The target was the anti-sigma factor antagonist from Pontibacter.

Target sequence: MKKKTEEYSAQDFLVKVEQLDKVAVIRLAGELDANTAVAADDALSKAVMAAFEYLLIDCQDLRYISSAGVGVLLSSLHACTEKKIQIIFCGLQPKIKNVFAILGLENIITQTATREEALQYAASSAKPPLK

Starting minibinder: NDDDDSDRRRRRRRLEELLERFFELFEDGGDDDDLVEVFEEFVDDLLDEEARELLIEFFEEFLYDKKNGGDSRQFRFAAPAIIFLFIRVAERQ

This is the structural model for those sequences.
């Protein structure tokens, strides 16, 4: 098993990309908005290219998302669908989780409360999300 | 029931027509006032208050980014998101 880590930073926004076996992991922290969207898109595109079966987006420190940020995530969701990569979100804060609910994304994506639960979900594939 | 179904179909067609107008204005570089007018007609037809409030917030962010963004790449991510949001909200009405 080989771990590969890359980091991107734009203002108060941080993106960290890791590869853990069959799971590409990307952590989003801070605010995902028009000012950070390009950096986020670049990082997410690389994470999708590195993913084998799963892309885990760890949002535990993501505090805000704008319409531009949603656009970046939709682009990644589309790319994952084309490559048959399952996208998993973890740690969504309540405000952002509500945005996803209004958008109807709950029916399209898998969500877990923690990164560990998401990794366990990816490892078993038979276990349902804990939330 | 037939009257409710007819009203739902008419509202859905109207929302879809407004979405098509919005997309055309966006693609053709339409004036912000025209975009706002179409947007306001769209949100006036929505029944879901939370969806309306989110759409207004996102559209105001989009307009702000459009006016203040020197590089169109930043504002370009918002436009598909707005269109997607319109579609998903219209489907849920």
């Amino acid at each position: 098993m080989k771990k590969k880590t890359e980091e991107y930073s734009a203002q108060d926004f941080l993106v960290k990309v890791e590869q853990l076996d069959k799971v590409a992991v990307i952590r989003l922290a801070g605010e995902l908005d028009a000012n950070t969207a390009v950096a986020a898109d670049d990082a997410l595109s690389k994470a999708v290219m590195a993913a084998f079966e799963y892309l885990l987006i760890d949002c535990q420190d993501l505090r805000y998302i704008s319409s531009a940020g949603v656009g970046v995530l939709l682009s990644s969701l589309h790319a994952c669908t084309e490559k048959k990569i399952q996208i998993i979100f973890c740690g969504l804060q309540p405000k952002i989780k509500n945005v996803f609910a209004i958008l109807g994304l709950e029916n399209i994506i898998t969500q877990t409360a923690t990164r560990e639960e998401a990794l366990q979900y990816a490892a078993s594939s038979a276990k349902p999300p804990l939330k | 029931n037939d009257d409710d179904d007819s009203d739902r179909r008419r509202r859905r067609r109207r929302l879809e027509e407004l979405l098509e107008r919005f997309f055309e204005l966006f693609e053709d570089g339409g004036d912000d006032d025209d975009l706002v007018e179409v947007f306001e007609e769209f949100v006036d037809d929505l029944l879901d208050e939370e969806a309306r409030e989110l759409l207004i917030e996102f559209f105001e962010e989009f307009l702000y980014d459009k006016k203040n963004g020197g590089d169109s790449r930043q504002f370009r991510f918002a436009a598909p998101a707005i269109i997607f949001l319109f579609i998903r909200v219209a489907e849920r009405q």

All structures and binding outcomes here were predicted from models of the complex, and none was measured.

## Design 1: Q74F and F77Q

On binder helix 4, Gln74 rested against target Ala34, and Phe77 against target Asp41, Ala68 and Val72. The prediction for Q74F with F77Q was that binding went down. No reliable binding geometry emerged. A ring at 74 may have been no substitute for the one at 77, though neither change was isolated. The starting sequence remained the template.

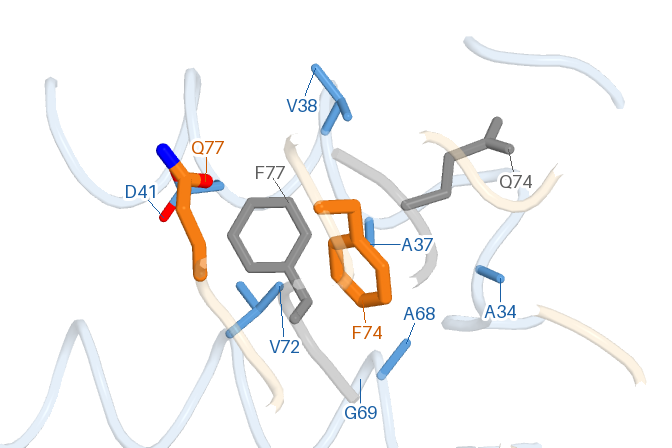
F77Q and Q74F laid onto the earlier pose, with old side chains gray, new ones orange, and target residues including Ala34, Asp41 and Val72 blue. Each close-up shows one of several predicted models, with close polar atoms joined by dashes; only those that persist from model to model count as bonds in the text.

## Design 2: A81L

Binder Ala81, on helix 4, sat against target Ser67 and Val70. With A81L, affinity was expected to decrease. The binder could not be placed with confidence, suggesting that leucine overfilled a space suited to a methyl group.

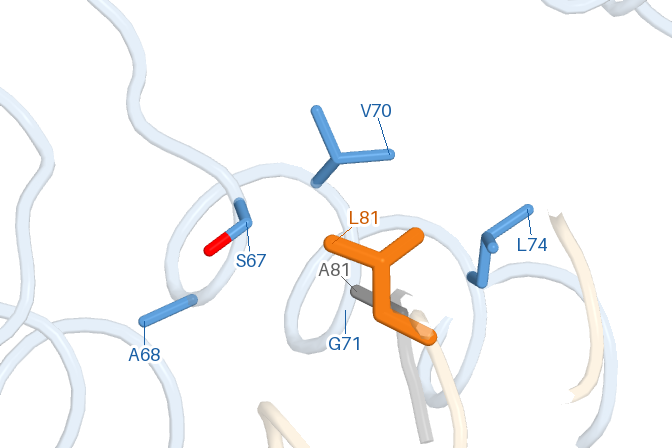
A81L beside target Ser67, Val70 and Gly71.

## Design 3: R92A

Near the end of helix 4, binder Arg92 hydrogen-bonded to the backbone of target Ala101. The R92A variant was predicted to perform on par with the template. Alanine made no lasting contact, so that bond probably contributed little here. The template kept its arginine.

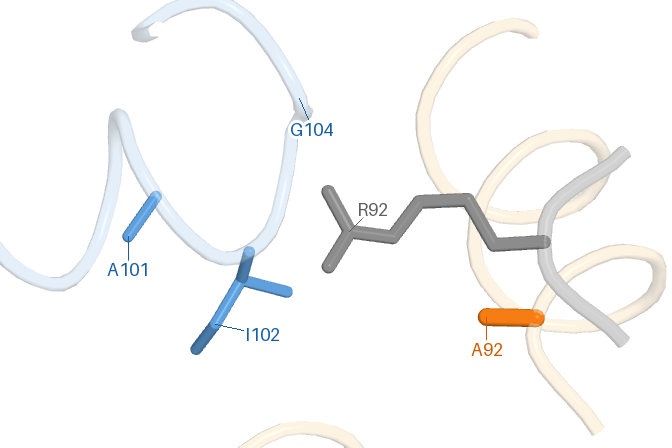
R92A near target Ala101, Ile102 and Gly104.

## Design 4: E17R, Q74V and R88Q

Binder Glu17, on helix 1, had no stable target contact, Gln74 touched target Ala34, and Arg88 lay against target Leu103 and hydrogen-bonded to its backbone. Modeled together, E17R, Q74V and R88Q appeared to enhance binding, and all three entered the template.

Arg17 stayed out of the interface, Val74 kept the contact with target Ala34, and Gln88 still touched target Leu103 without the hydrogen bond. Binder Arg92 now leaned on target Ile102 and bonded to its backbone. Valine plausibly suited a small nonpolar partner better than glutamine had, but no single change could be credited.

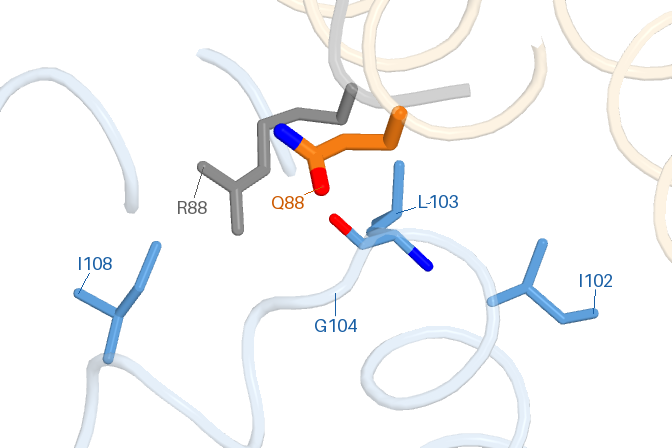
R88Q beside target Ile102, Leu103 and Gly104.

## Design 5: E50V and A81L

Binder Glu50, on helix 3, grazed target Asn98 and Ile102, while Ala81 met target Ser67 and Val70. The sequence containing E50V and A81L was predicted to bind far more loosely than the template. It gave no dependable pose. Crowding at 81 was a likely contributor, since A81L had already hurt alone.

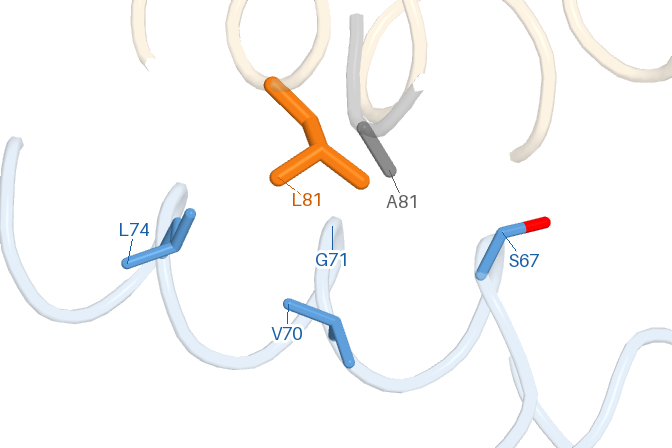
A81L with target Ser67, Val70, Gly71 and Leu74.

## Design 6: E57M, A78M and L85R

Binder Glu57 hydrogen-bonded to target Tyr64, Ala78 touched target Ser67 and Ala68, and Leu85 met target Leu103. Given E57M, A78M and L85R, predicted binding dropped sharply, and the arrangement of the complex became uncertain. Losing a polar partner for the tyrosine or putting a charge against the leucine could have been costly, and methionine at 78 may have fitted poorly.

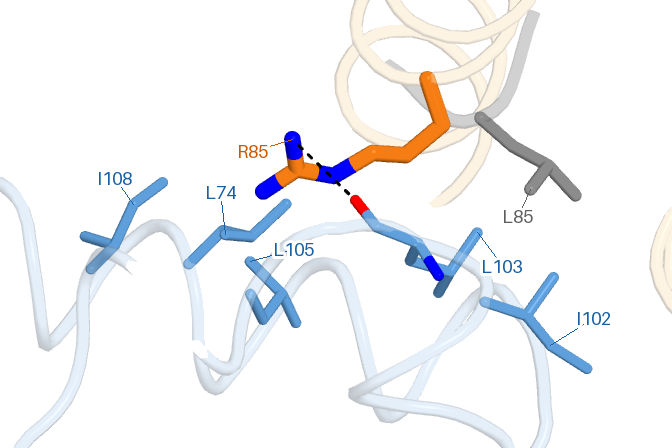
L85R among target Leu74, Leu103 and Leu105.

## Design 7: E50Q and L54Y

On binder helix 3, Glu50 brushed target Asn98 and Ile102, and Leu54 nestled against target Val99 and Ile102. The computed call for E50Q with L54Y was that binding went far down. No trustworthy pose was found. Tyrosine may have been too bulky or polar for that aliphatic patch, although E50Q was not tested separately.

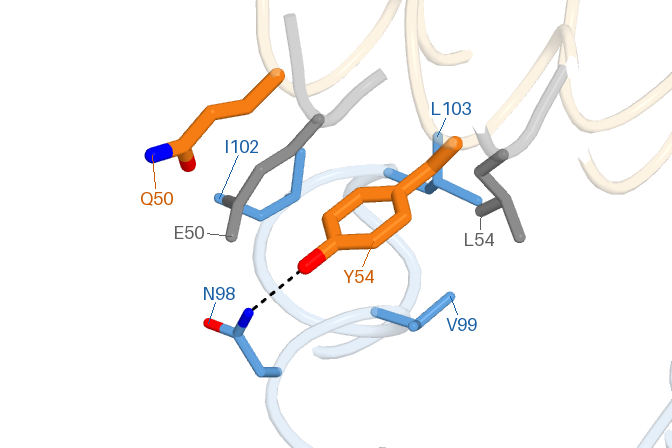
L54Y and E50Q near target Asn98, Val99 and Ile102.

## Design 8: A78L

Binder Ala78, on helix 4, faced target Ser67 and Ala68. With A78L, affinity was expected to decrease. Leucine kept the same partners, but binder Ala81 lost contact with target Ser67, and binder Arg92 stopped leaning on target Ile102. On helix 3, Glu50 gained packing with target Ile102 and Leu54 with target Leu103. Leucine's shape may have nudged the binder into a less favorable seat.

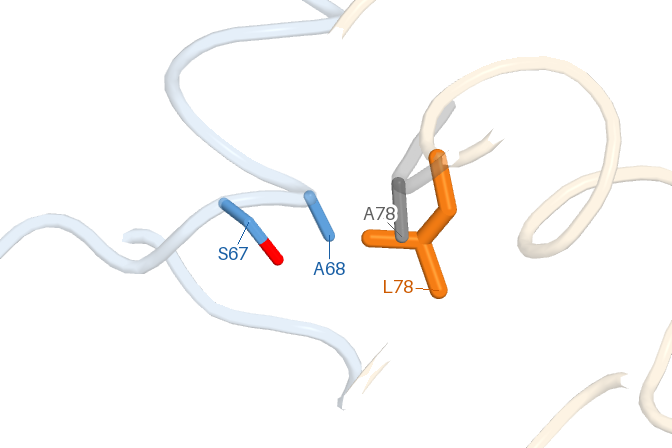
A78L beside target Ser67 and Ala68.

## Design 9: A78I

The same binder alanine, against target Ser67 and Ala68, became isoleucine. The A78I variant was predicted to perform better than the template and replaced it.

Ile78 kept those partners. Binder Arg73 gained salt bridges to target Asp41 and Asp42, while binder Phe77 lost a contact with target Val38. Isoleucine and leucine are the same size, so shape probably made the difference: branching next to the backbone may have filled the gap without unseating the helix.

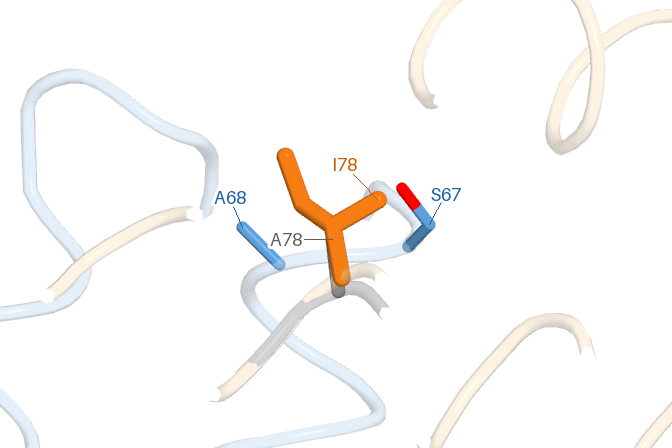
A78I beside target Ser67 and Ala68.

## Design 10: E50D

In the new template, binder Glu50 hydrogen-bonded to target Asn98. When modeled, E50D appeared to leave binding about the same, and it was not kept. The shorter aspartate only skimmed target Asn98 and Ile102, and binder Arg73 lost its bridge to target Asp41. These polar links were probably worth little, as is common where water competes for them.

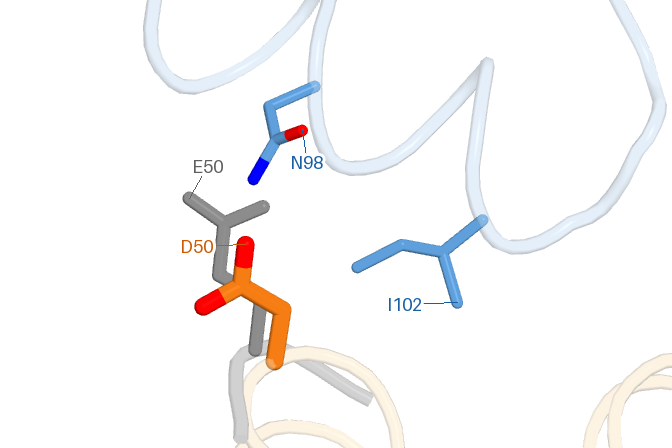
E50D near target Asn98 and Ile102.

## Design 11: A81I and R92M

Binder Ala81 sat against target Ser67 and Val70, while Arg92 touched target Ile102 and bonded to its backbone. The sequence containing A81I and R92M was predicted to bind much more loosely. Ile81 only grazed target Leu74, and Met92 scarcely reached target Ile102. Bulk at 81 again looked suspect, though the lost arginine may have added to the damage.

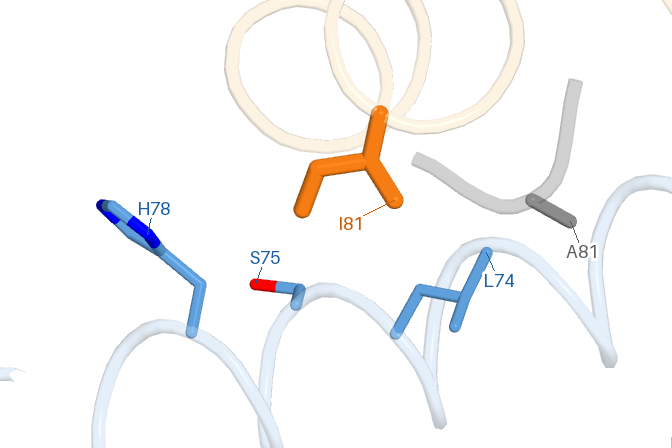
A81I, with the old binder laid onto the new pose, near target Leu74, Ser75 and His78.

## Design 12: L85V and R92A

Binder Leu85 met target Leu103, and Arg92 engaged target Ile102. Given L85V and R92A, computed binding dropped steeply. Val85 still reached target Leu103, but Ala92 had no stable partner. Binder Glu57 lost its bond to target Tyr64, and Leu54 picked up target Leu103. R92A had been neutral before Arg92 engaged target Ile102, so it may have cost more here, but the contacts did not fully explain so large a drop.

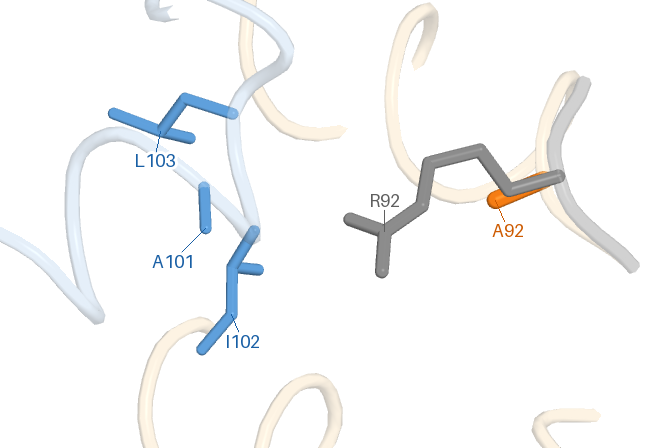
R92A near target Ala101, Ile102 and Leu103.

## Design 13: A51S, L54D and E61V

Along binder helix 3, Ala51 lightly touched target Ile102, Leu54 covered target Val99 and Ile102, and Glu61 hydrogen-bonded to the side chain and backbone of target Ser67. The prediction for A51S, L54D and E61V together was that binding went far down. The model settled on no convincing complex. A charge facing a greasy patch and a valine side chain unable to hydrogen-bond were both plausible causes.

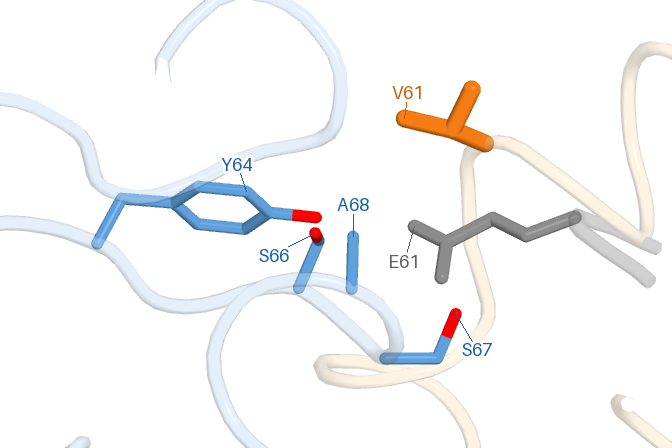
E61V laid onto the earlier pose, near target Tyr64, Ser66 and Ser67.

## Design 14: F58W and E61S

Binder Phe58 lay across target Ser66, Ser67 and Val70, a helical turn from Glu61 and its bonds to target Ser67. With F58W and E61S, affinity was expected to decrease. Trp58 kept the old partners and added target Leu103, but Ser61 made no persistent contact, and binder Ile78 lost target Ser67. The missing hydrogen bonds may have outweighed anything the larger ring offered.

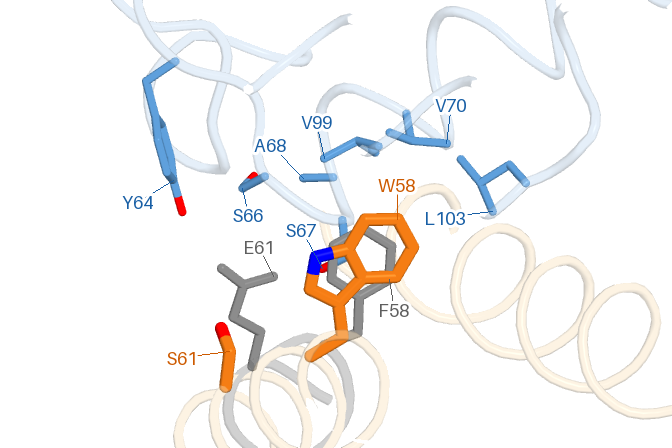
F58W and E61S with target Ser66, Ser67, Val70 and Leu103.

## Design 15: L54S, F77L and L85K

Binder Leu54 touched target Val99 and Ile102, Leu85 touched target Leu103, and Phe77 spanned target Ala37, Asp41, Ala68, Gly71 and Val72. The variant with L54S, F77L and L85K was predicted to perform far worse than the template. Its placement was unreliable, probably because several hydrophobic contacts were shrunk or made polar at once.

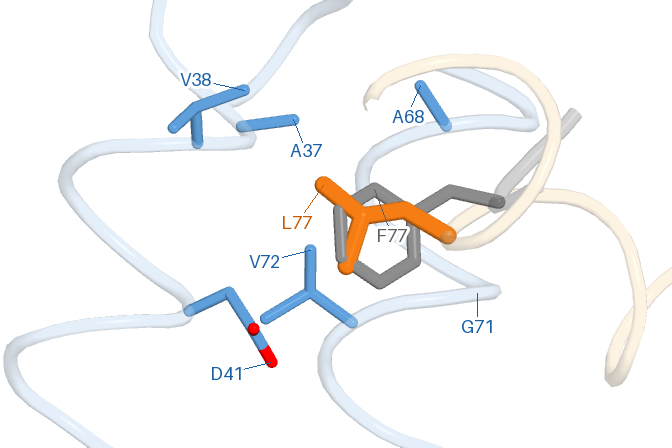
F77L among target Ala37, Asp41, Ala68 and Val72.

## Design 16: E57Q and L85T

Binder Glu57 hydrogen-bonded to target Tyr64, and Leu85 rested on target Leu103. Modeled as a pair, E57Q and L85T appeared to enhance binding, and both joined the template.

Gln57 and Thr85 preserved those interactions. Binder Leu54 gained target Leu103 and Glu61 gained target Ser66, while Ile78 lost target Ser67 and Arg92 moved its backbone bond from target Ile102 to Ala101. Removing a charge near Glu61, or trimming position 85, may have let helix 3 settle better; the two effects were not separated.

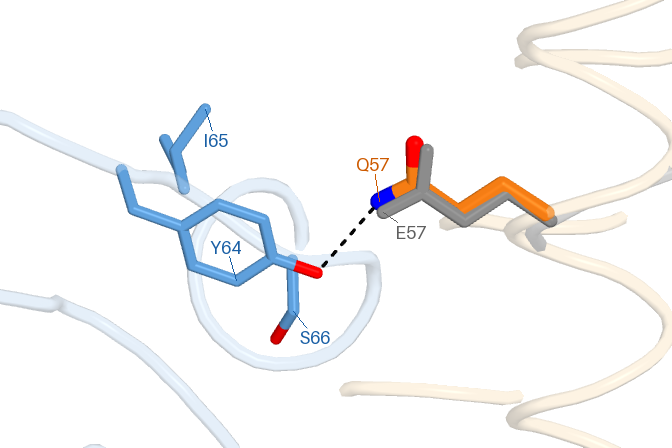
E57Q beside target Tyr64, Ile65 and Ser66.

## Design 17: F22L, F77A and R92A

Binder Phe22, on helix 1, had no regular target partner, Phe77 filled the site around target Ala68 and Val72, and Arg92 engaged target Ala101 and Ile102. The sequence containing F22L, F77A and R92A was predicted to bind far more loosely. Leu22 and Ala92 held no contacts with the target, and Ala77 only brushed target Ser67, Ala68, Gly71 and Val72. Losing the ring's broad packing at 77 was a likely cause, though the other changes could have contributed.

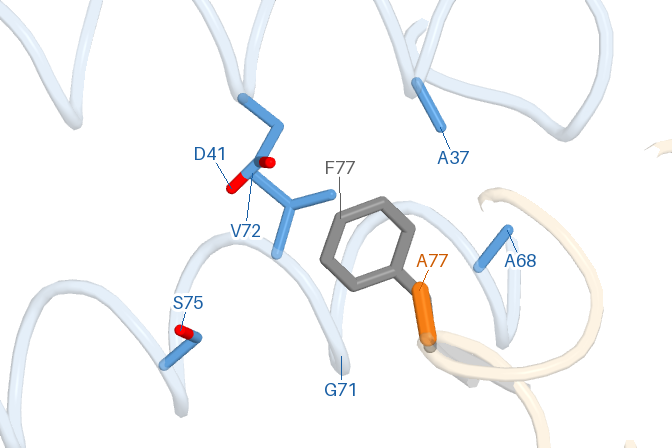
F77A among target Ala37, Asp41, Ala68, Gly71 and Val72.

## Design 18: E61D

Binder Glu61 now hydrogen-bonded to target Tyr64 and Ser67 and lay against target Ser66. Given E61D, predicted binding dropped. Asp61 kept the bonds to target Ser67 but lost the other partners. With the charge unchanged, the shorter reach was the probable reason.

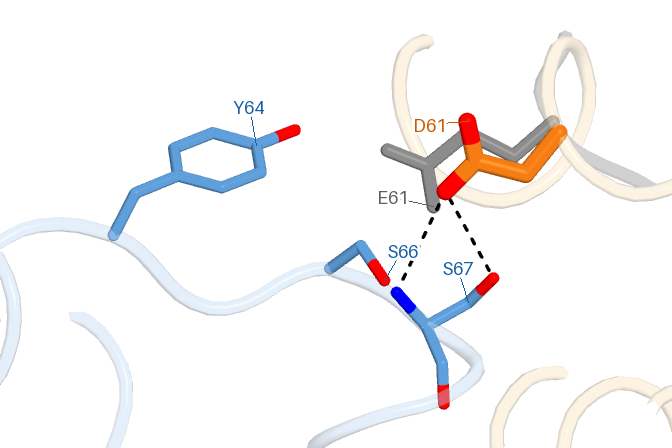
E61D beside target Tyr64, Ser66 and Ser67.

## What the predictions favored

Design 16 was the best overall and was predicted to bind far better than the start. It carried E17R, E57Q, Q74V, A78I, L85T and R88Q.

Final sequence: NDDDDSDRRRRRRRLERLLERFFELFEDGGDDDDLVEVFEEFVDDLLDEEARELLIQFFEEFLYDKKNGGDSRVFRFIAPAIIFTFIQVAERQ

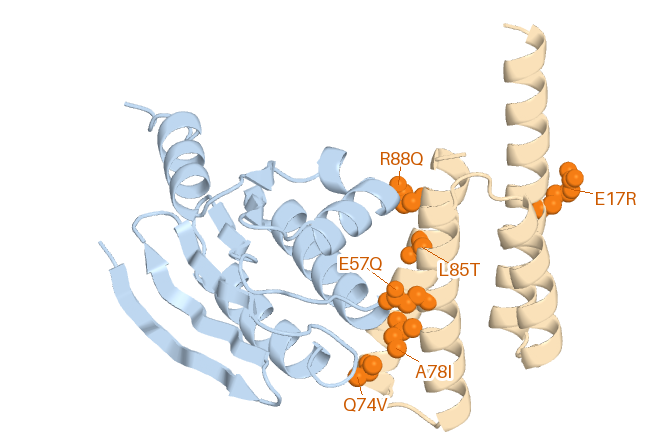
The final complex, with the target pale blue, the binder pale orange, and side chains that differ from the start as orange spheres.

Binder helices 3 and 4 carried the modeled interface. On helix 4, the predictions favored an aromatic ring at 77 over target Ala68, Gly71 and Val72, isoleucine at 78 against target Ala68, and a small alanine at 81 against target Ser67 and Val70. Around these, Arg73 paired with target Asp42, Val74 met target Ala34, and the uncharged Phe84, Thr85 and Gln88 gathered at target Leu103.

On helix 3, they favored leucine at 54 for target Val99, Ile102 and Leu103, and glutamate's full reach at 61 for target Tyr64 and Ser67. Gln57 supplied a hydrogen bond to target Tyr64, and Phe58 covered target Val70. At the binder's edges, position 50 tolerated a shorter acid, while Arg92 was dispensable at the start but may have mattered later.

The clearest things to avoid in the binder were leucine at 78, bulk at 81 and a shorter side chain at 61. Designs with polar residues at 54, positive charges at 85 or no ring at 77 also fared poorly in the predictions, although those changes always came with others.